The target is nitrogen regulatory protein P-II from Syntrophus.

Target sequence: MMKMLMIVYAETVDQDVMAALAQVDIKKFIKMERVMGRSPEIENMAQEGSIYWTEKYILLMLAVKDEEVQNVTDMFRKLKKEHPVKGGYHVFVVPMEQLL

Starting binder sequence: DLDDLNDGETMIFVIEVERNGKPYPAAILFRPLENGEYPATMTIFASRKELRDYLREKLGDELSDEEIEELVDKILRHYGLENL

The two are predicted to dock like this:
Amino acid sequence: MMKMLMIVYAETVDQDVMAALAQVDIKKFIKMERVMGRSPEIENMAQEGSIYWTEKYILLMLAVKDEEVQNVTDMFRKLKKEHPVKGGYHVFVVPMEQLL
Amino acid sequence: DLDDLNDGETMIFVIEVERNGKPYPAAILFRPLENGEYPATMTIFASRKELRDYLREKLGDELSDEEIEELVDKILRHYGLENL
Repeated sequence: MMKMLMIVYAETVDQDVMAALAQVDIKKFIKMERVMGRSPEIENMAQEGSIYWTEKYILLMLAVKDEEVQNVTDMFRKLKKEHPVKGGYHVFVVPMEQLL
Repeated sequence: DLDDLNDGETMIFVIEVERNGKPYPAAILFRPLENGEYPATMTIFASRKELRDYLREKLGDELSDEEIEELVDKILRHYGLENL
């Protein structure tokens, strides 16, 4: 049984994420770059005054087996602890079989 | 348990997707449920109006109509979809 992990993080930590994926031997993923989203860390980009959106996120999508989900989420817990970044690491687990 | 990774907040991200070889903006909404699940939905926008209406619905409590239009322009310019 498979789950989809969707992970969003600031592009500045992408090298650390890629290194972590290599350490757990995950080679198959989809990565979308320059993803837009709200960012409280980019408050000094208030050119328009009240909008805090940036295009500096990466969205990573991994299809993982149920029994490996905790290993991958633990990897991101370790990344968060060792390589903290404003904007954080957002990890979402999505059921794949129910989403035709 | 993902409580220490996520803040339990609704989150929206905008990406670009292709549909029949043509690019469109899409929003991914992550909305936490009370049972601890965190479903994601994706909405693909075929027009500027659809994107504007979506952002007004989701962010209208935080942003004025003028700010919504500025965000629409920023998104479409970023993806080169000004003529959507």

All structures and outcomes below are computed predictions, and none has been confirmed by experiment.

In silico, the first change, p.Leu59Tyr, should raise affinity for the target. Leu59, in the binder's first helix, rests against target Trp53, whereas tyrosine reaches both Trp53 and Ile51, probably covering this hydrophobic patch more fully. Elsewhere, binder Leu5 gains a backbone hydrogen bond with target Val91, and binder Glu37 a salt bridge with target Lys3. The variant becomes the working design.

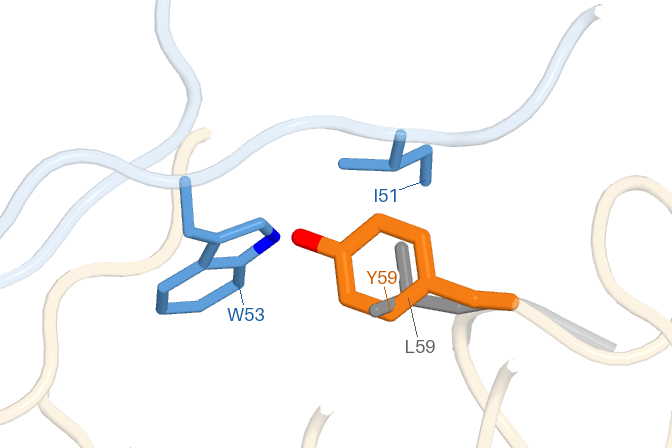
The p.Leu59Tyr site, with the old side chain in gray, the new one in orange, and target Ile51 and Trp53 in blue. In every panel, a dashed line is a polar contact in that particular model; the discussion ignores those that don't recur across predictions.

If the binder is given p.Met11Tyr, it is predicted to bind the target better. Both side chains lie against target His90 and Phe92 from the binder's first strand. Since the partners are the same, the benefit may come from a rigid ring fitting these aromatic residues better than flexible methionine does. The change is kept.

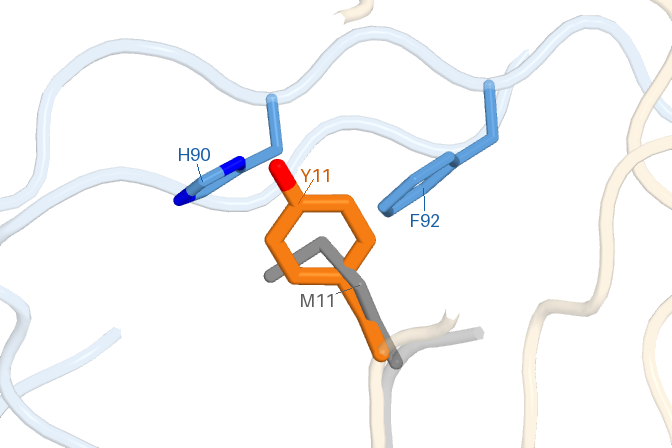
The p.Met11Tyr site beside target His90 and Phe92.

With p.Leu2Ile and p.Glu70Gln, the modelled complex seems about as tightly bound. Leu2, in the binder's N-terminal loop, touches target Thr73 and Val93, but isoleucine holds neither, and binder Asp4 loses its salt bridge to target Arg77. Position 70, in the second helix, has no lasting target contact with either side chain. The losses appear tolerable, but neither change is adopted.

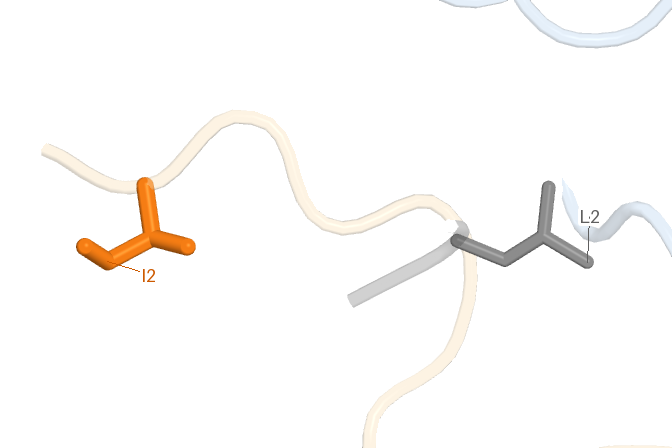
The p.Leu2Ile site, with the old binder overlaid on the new pose and no target residue near enough to draw.

Predicted binding after p.Tyr38Phe is much weaker. Tyr38, in the binder's third strand, contacts target Phe92 and forms a backbone hydrogen bond with target Val93. Phenylalanine adds contacts with target Met6 and Val94 but loses that bond, and the N-terminal loop's contacts rearrange. Disturbed strand pairing may be responsible, although the contacts do not show why removing a hydroxyl would cause it. Tyr38 stays.

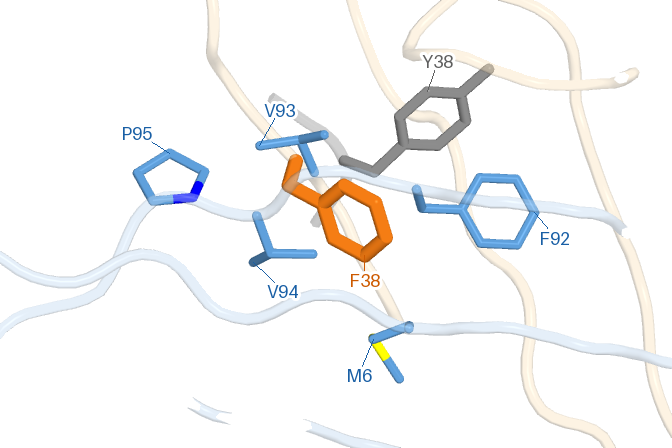
The p.Tyr38Phe site near target Met6, Phe92, Val93 and Val94, with the old binder overlaid on the new pose.

The p.Tyr38Leu variant's engagement with the target is expected to fade sharply. The binder can no longer be placed reliably, so its new contacts are unknown. Neither an aromatic nor an aliphatic substitute preserves the predicted binding, suggesting that hydrophobicity alone is insufficient here. The change is dropped.

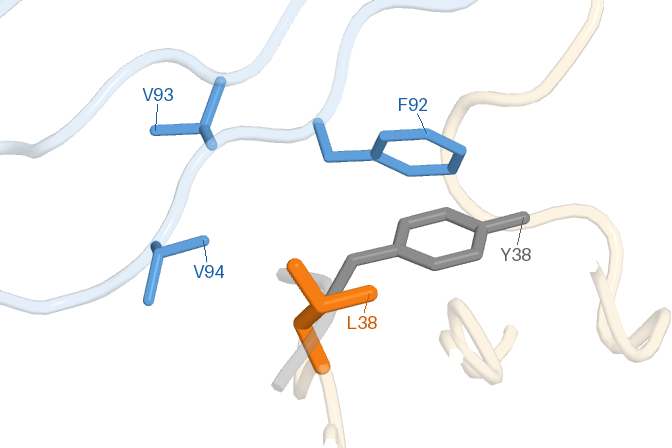
The p.Tyr38Leu site with target Phe92, Val93 and Val94.

Next to the working design, the variant with p.Leu2Ala and p.Leu5Ala is predicted to bind worse. Leu5, also in the N-terminal loop, nestles among target Thr73, Phe76, Arg77 and Val91, while Ala5 only grazes Val91. Ala2 loses target Thr73 and Val93. Methyl groups are probably too small to cover this surface, though the two effects cannot be separated. Both leucines remain.

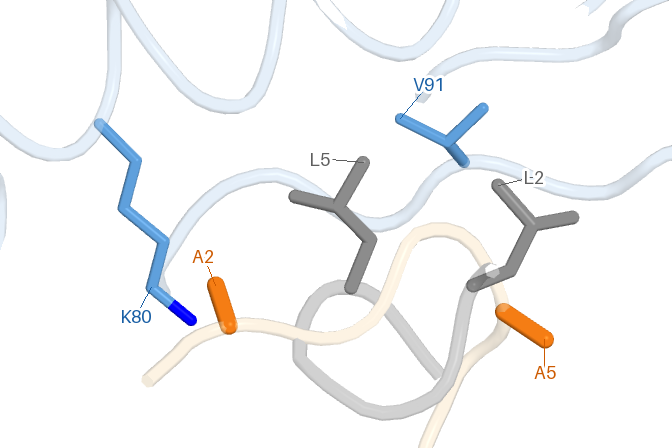
The p.Leu5Ala and p.Leu2Ala sites with target Lys80 and Val91, the old binder overlaid on the new pose.

In silico, p.Tyr59Leu with p.Leu63Met should lower affinity for the target. Restoring leucine at binder position 59 keeps the contact with target Trp53 but gives up Ile51. In the following loop, binder residue 63 touches target Ile51 as either leucine or methionine. The result agrees with the first step, although methionine may contribute, and the pair is rejected.

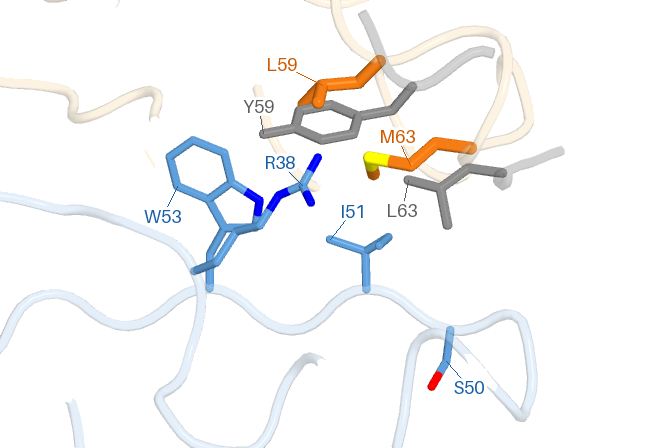
The p.Tyr59Leu and p.Leu63Met sites with target Arg38, Ser50, Ile51 and Trp53.

Given p.Phe30Tyr, the binder is expected to bind the target far worse. Phe30, in the second strand, sits against target Met6 and Phe92, and the tyrosine variant yields no trustworthy binding arrangement. A hydroxyl may be costly to bury among these nonpolar neighbors. Phe30 is retained.

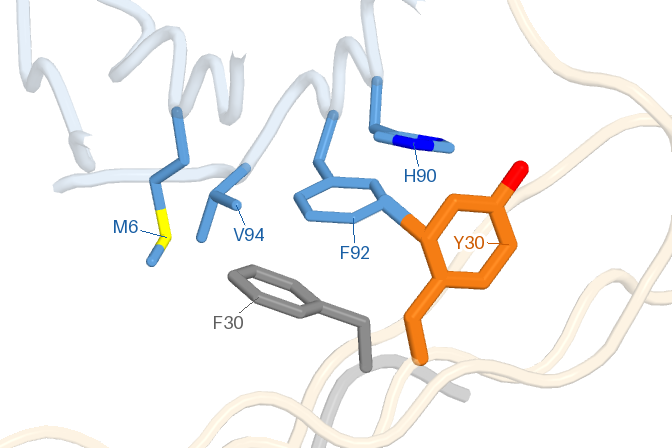
The p.Phe30Tyr site with target Met6, His90, Phe92 and Val94.

With p.Phe30Trp, the computed complex seems far more loosely bound. Again the binder's placement is too uncertain for contacts to be read. Both substitutes are larger than phenylalanine and carry a polar group, so the space by target Met6 and Phe92 may tolerate little extra bulk or polarity. The working design is unchanged.

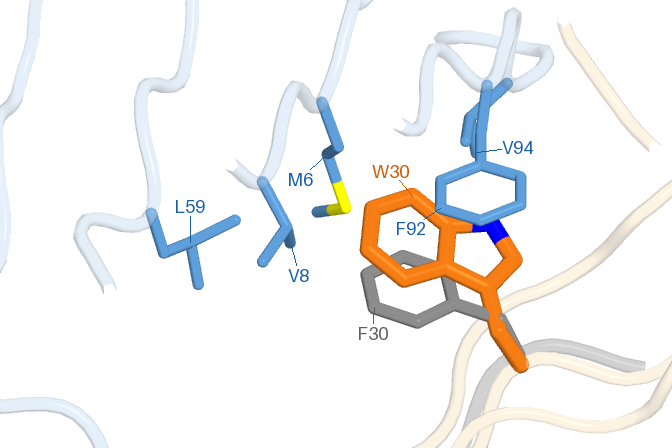
The p.Phe30Trp site with target Met6, Val8, Leu59, Phe92 and Val94.

Modelled binding after p.Tyr11Asp and p.His78Leu is much weaker. Asp11, short and charged, loses the contacts that tyrosine makes with target His90 and Phe92. In the second helix, Leu78 still touches target Met36 and Glu55 and bonds to Arg34 through its own backbone. However, it lacks histidine's packing against that arginine and the side-chain hydrogen bond to its backbone. Either change could account for the decline, and both are discarded.

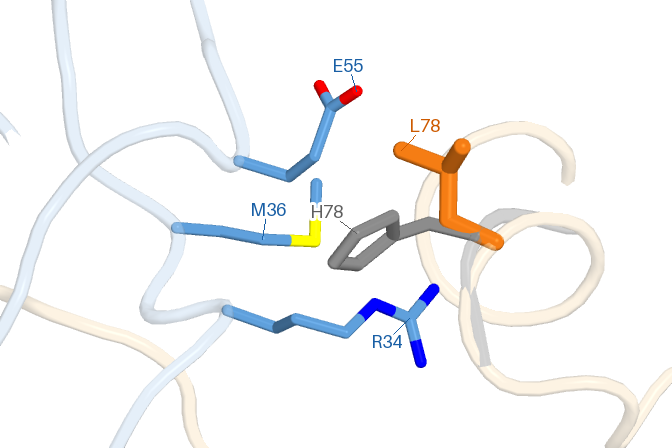
The p.His78Leu site with target Arg34, Met36 and Glu55.

For the variant carrying p.Tyr11His and p.Glu70Ala, engagement with the target is predicted to intensify. His11 keeps a ring against target Phe92 but no longer touches His90, and binder position 70 has no stable target partner before or after. Binder Lys74 gains a contact with target Glu55. These differences do not clearly explain the gain or assign it to one change. Both are carried forward.

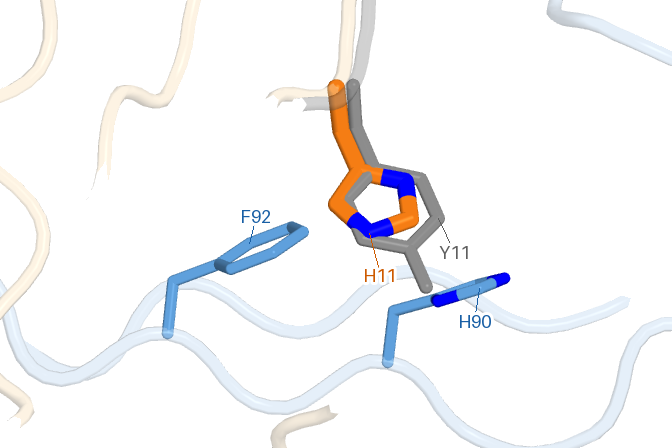
The p.Tyr11His site beside target His90 and Phe92.

Compared with the working design, the variant with p.Asp3Glu and p.Pro39Ala is expected to bind better. Loop position 3 makes no persistent target contact in either form. In the third strand, Ala39 gives up proline's contact with target Pro95, which binder Leu33 now meets. Binder Glu37 also reaches target Val93, and binder His78 adds a hydrogen bond to target Arg34, while Lys74 loses its recent contact. Removing proline may let the strand settle differently, but neither change is tested alone. Both are kept.

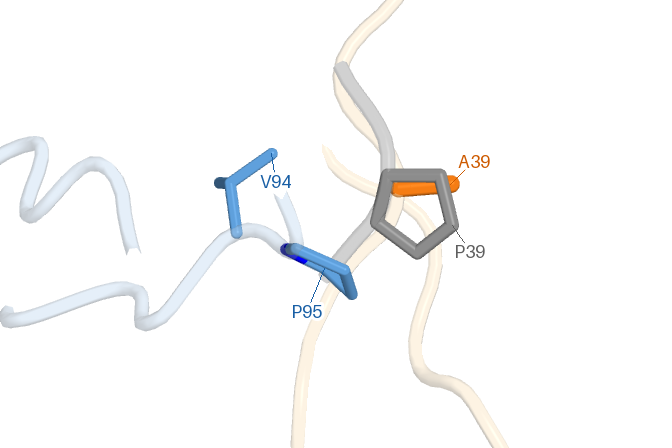
The p.Pro39Ala site with target Val94 and Pro95.

In silico, p.Asp1Glu with p.Phe30Tyr should reduce affinity for the target. The binder's first residue keeps its backbone hydrogen bond to target Arg77. In this background Tyr30 does settle against target Met6 and Phe92, but binder His78 loses a hydrogen bond to target Arg34. The earlier step with tyrosine alone makes the hydroxyl the likelier cause, though the local contacts do not reveal a penalty. Neither change is retained.

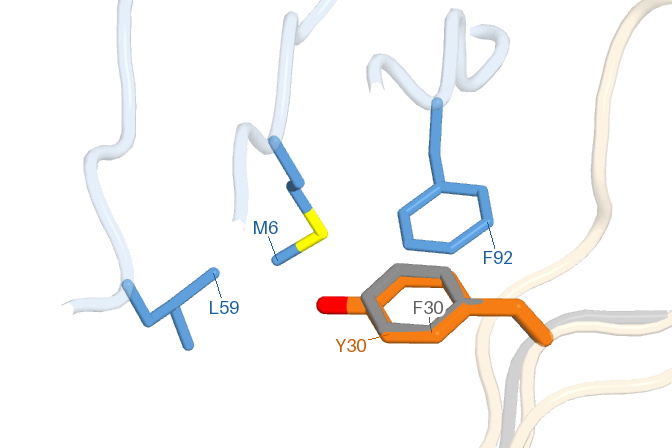
The p.Phe30Tyr site with target Met6, Leu59 and Phe92.

If the binder receives p.Asn6Glu and p.Leu63Phe, it is predicted to bind much as before. In the N-terminal loop, Glu6 trades asparagine's hydrogen bond to the target Val91 backbone for one to His90. The larger Phe63 extends from target Ile51 to Arg38 and Ser50, while binder Leu5 loses its backbone bond with target Val91. Gains and losses may cancel, and the pair is set aside.

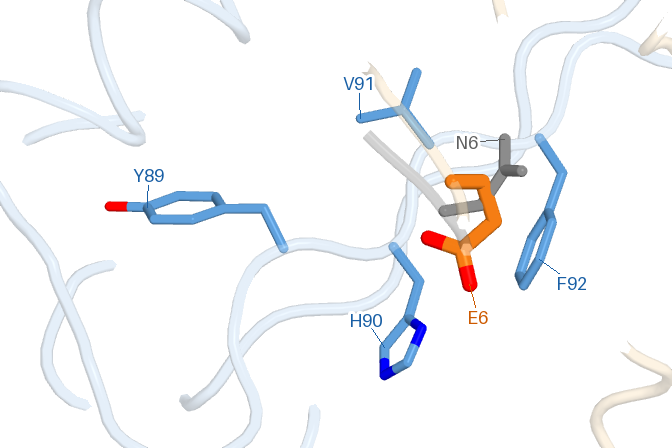
The p.Asn6Glu site with target Tyr89, His90, Val91 and Phe92.

With p.Glu62Ser, the modelled complex seems about as tightly bound. Glu62, in the first helix, forms a salt bridge with target Arg38, whereas serine merely brushes target Ser50 and Ile51. The charge pair appears to add little, perhaps because water competes for both partners. The working design keeps Glu62.

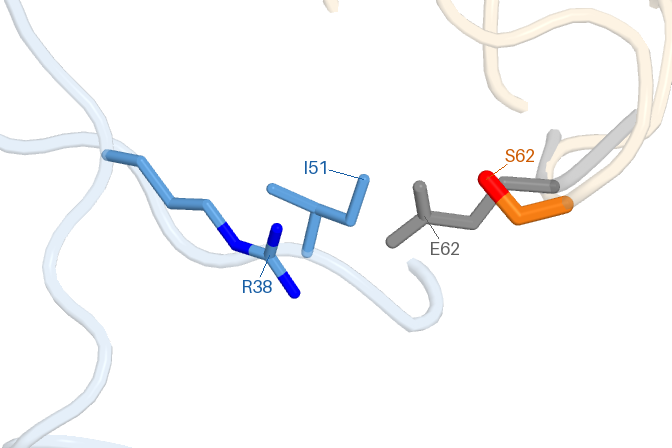
The p.Glu62Ser site with target Arg38 and Ile51.

Computed binding after p.Leu5Met is essentially the same. Methionine preserves contact with target Phe76, Arg77 and Val91, but loses Thr73 and the backbone bond to Val91. Taken with the double alanine step, this suggests that hydrophobic bulk matters more here than exact shape. Leu5 stays.

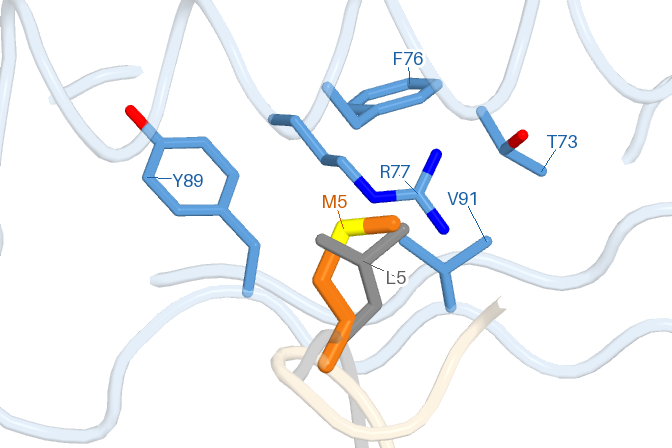
The p.Leu5Met site among target Thr73, Phe76, Arg77 and Val91.

The p.Val14Asp variant's predicted engagement with the target fades greatly. Val14, in the first strand, pairs its backbone with target Met36 and leans on target Trp53. Aspartate keeps both interactions but brings a charge against nonpolar side chains, which is probably unfavorable. The binder shifts and picks up other contacts, while its Phe13, Tyr59 and Glu62 part from target Tyr57, Trp53 and Arg38, respectively. The change is rejected.

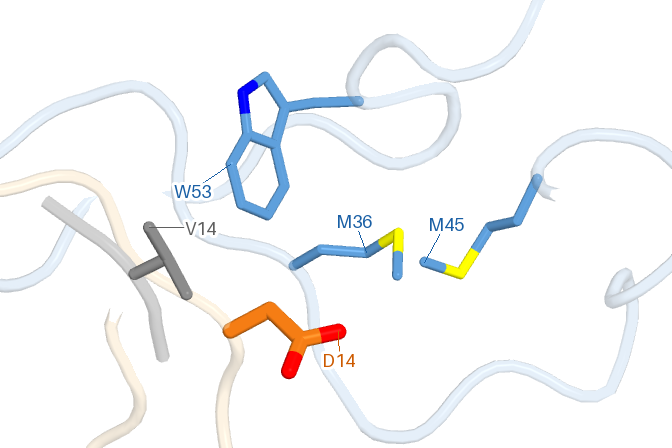
The p.Val14Asp site with target Met36, Met45 and Trp53.

Next to the working design, the p.Glu16His variant is expected to bind about equally well. Glu16, in the first strand, only skims target Met32, and histidine finds no regular partner. The position appears peripheral, and the change is not adopted.

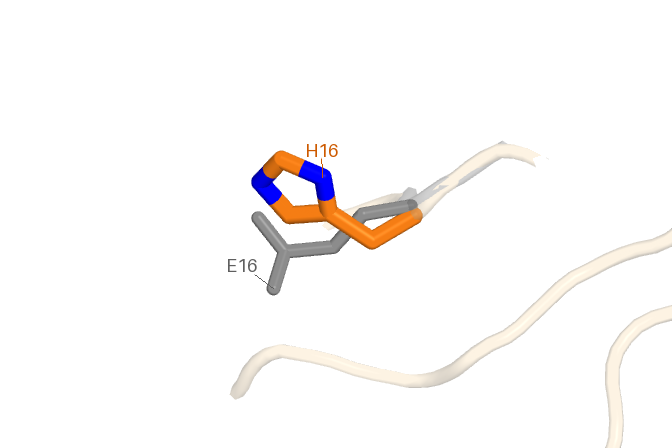
The p.Glu16His site, with no target residue near enough to draw.

In silico, p.Ala40Pro with p.Ala70Glu should leave affinity roughly unaltered. In the third strand, Pro40 keeps alanine's contact with target Val94 and adds target Met6, without evident benefit. Restored Glu70 again has no steady target partner, consistent with a minor role for that position, although opposing effects cannot be excluded. Neither change is kept.

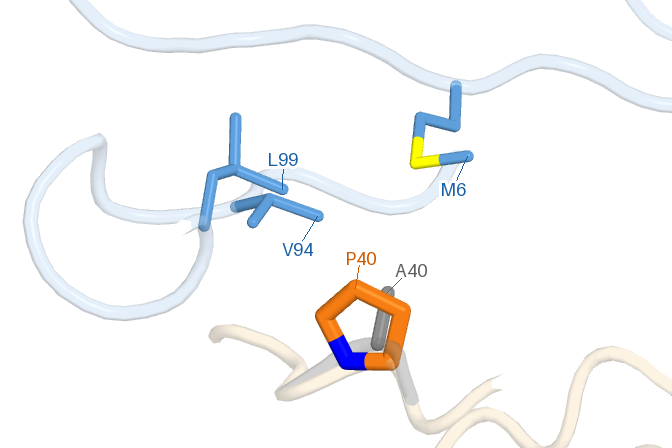
The p.Ala40Pro site with target Met6, Val94 and Leu99.

The best design is the one reached at the twelfth step. It carries p.Asp3Glu, p.Met11His, p.Pro39Ala, p.Leu59Tyr and p.Glu70Ala, has a confidently modelled interface, and is predicted to bind far better than the starting binder.

Final binder sequence: DLEDLNDGETHIFVIEVERNGKPYPAAILFRPLENGEYAATMTIFASRKELRDYLREKYGDELSDEEIEALVDKILRHYGLENL

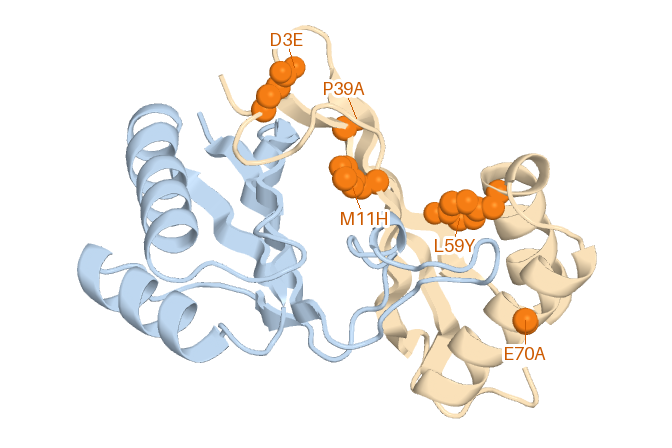
The final complex, with the target in pale blue, the binder in pale orange, and side chains that differ from the start as orange spheres.

The predictions favor a binder that covers two largely hydrophobic regions of the target and hydrogen bonds to the backbone in each. Around target Phe92 and Met6, they favor phenylalanine at binder position 30, tyrosine at 38, and a ring such as histidine or tyrosine at 11. Nearby, leucine or methionine at position 5 suits target Phe76 and Val91. Alanine at 39 is favored in combination with glutamate at 3.

Around target Met36, Ile51 and Trp53, they favor tyrosine over leucine at binder position 59 and nonpolar valine at 14. Binder His78 supplies hydrogen bonds to target Arg34, though its contribution is not isolated. Binder Phe13 spans both regions but is untested.

The changes to avoid are larger or more polar rings at 30, phenylalanine or leucine at 38, and aspartate at 14. Paired changes also argue against trimming both N-terminal leucines to alanine, or combining Asp11 with Leu78. Positions 16, 62 and 70 appear permissive, and extra contacts alone do not ensure stronger predicted binding.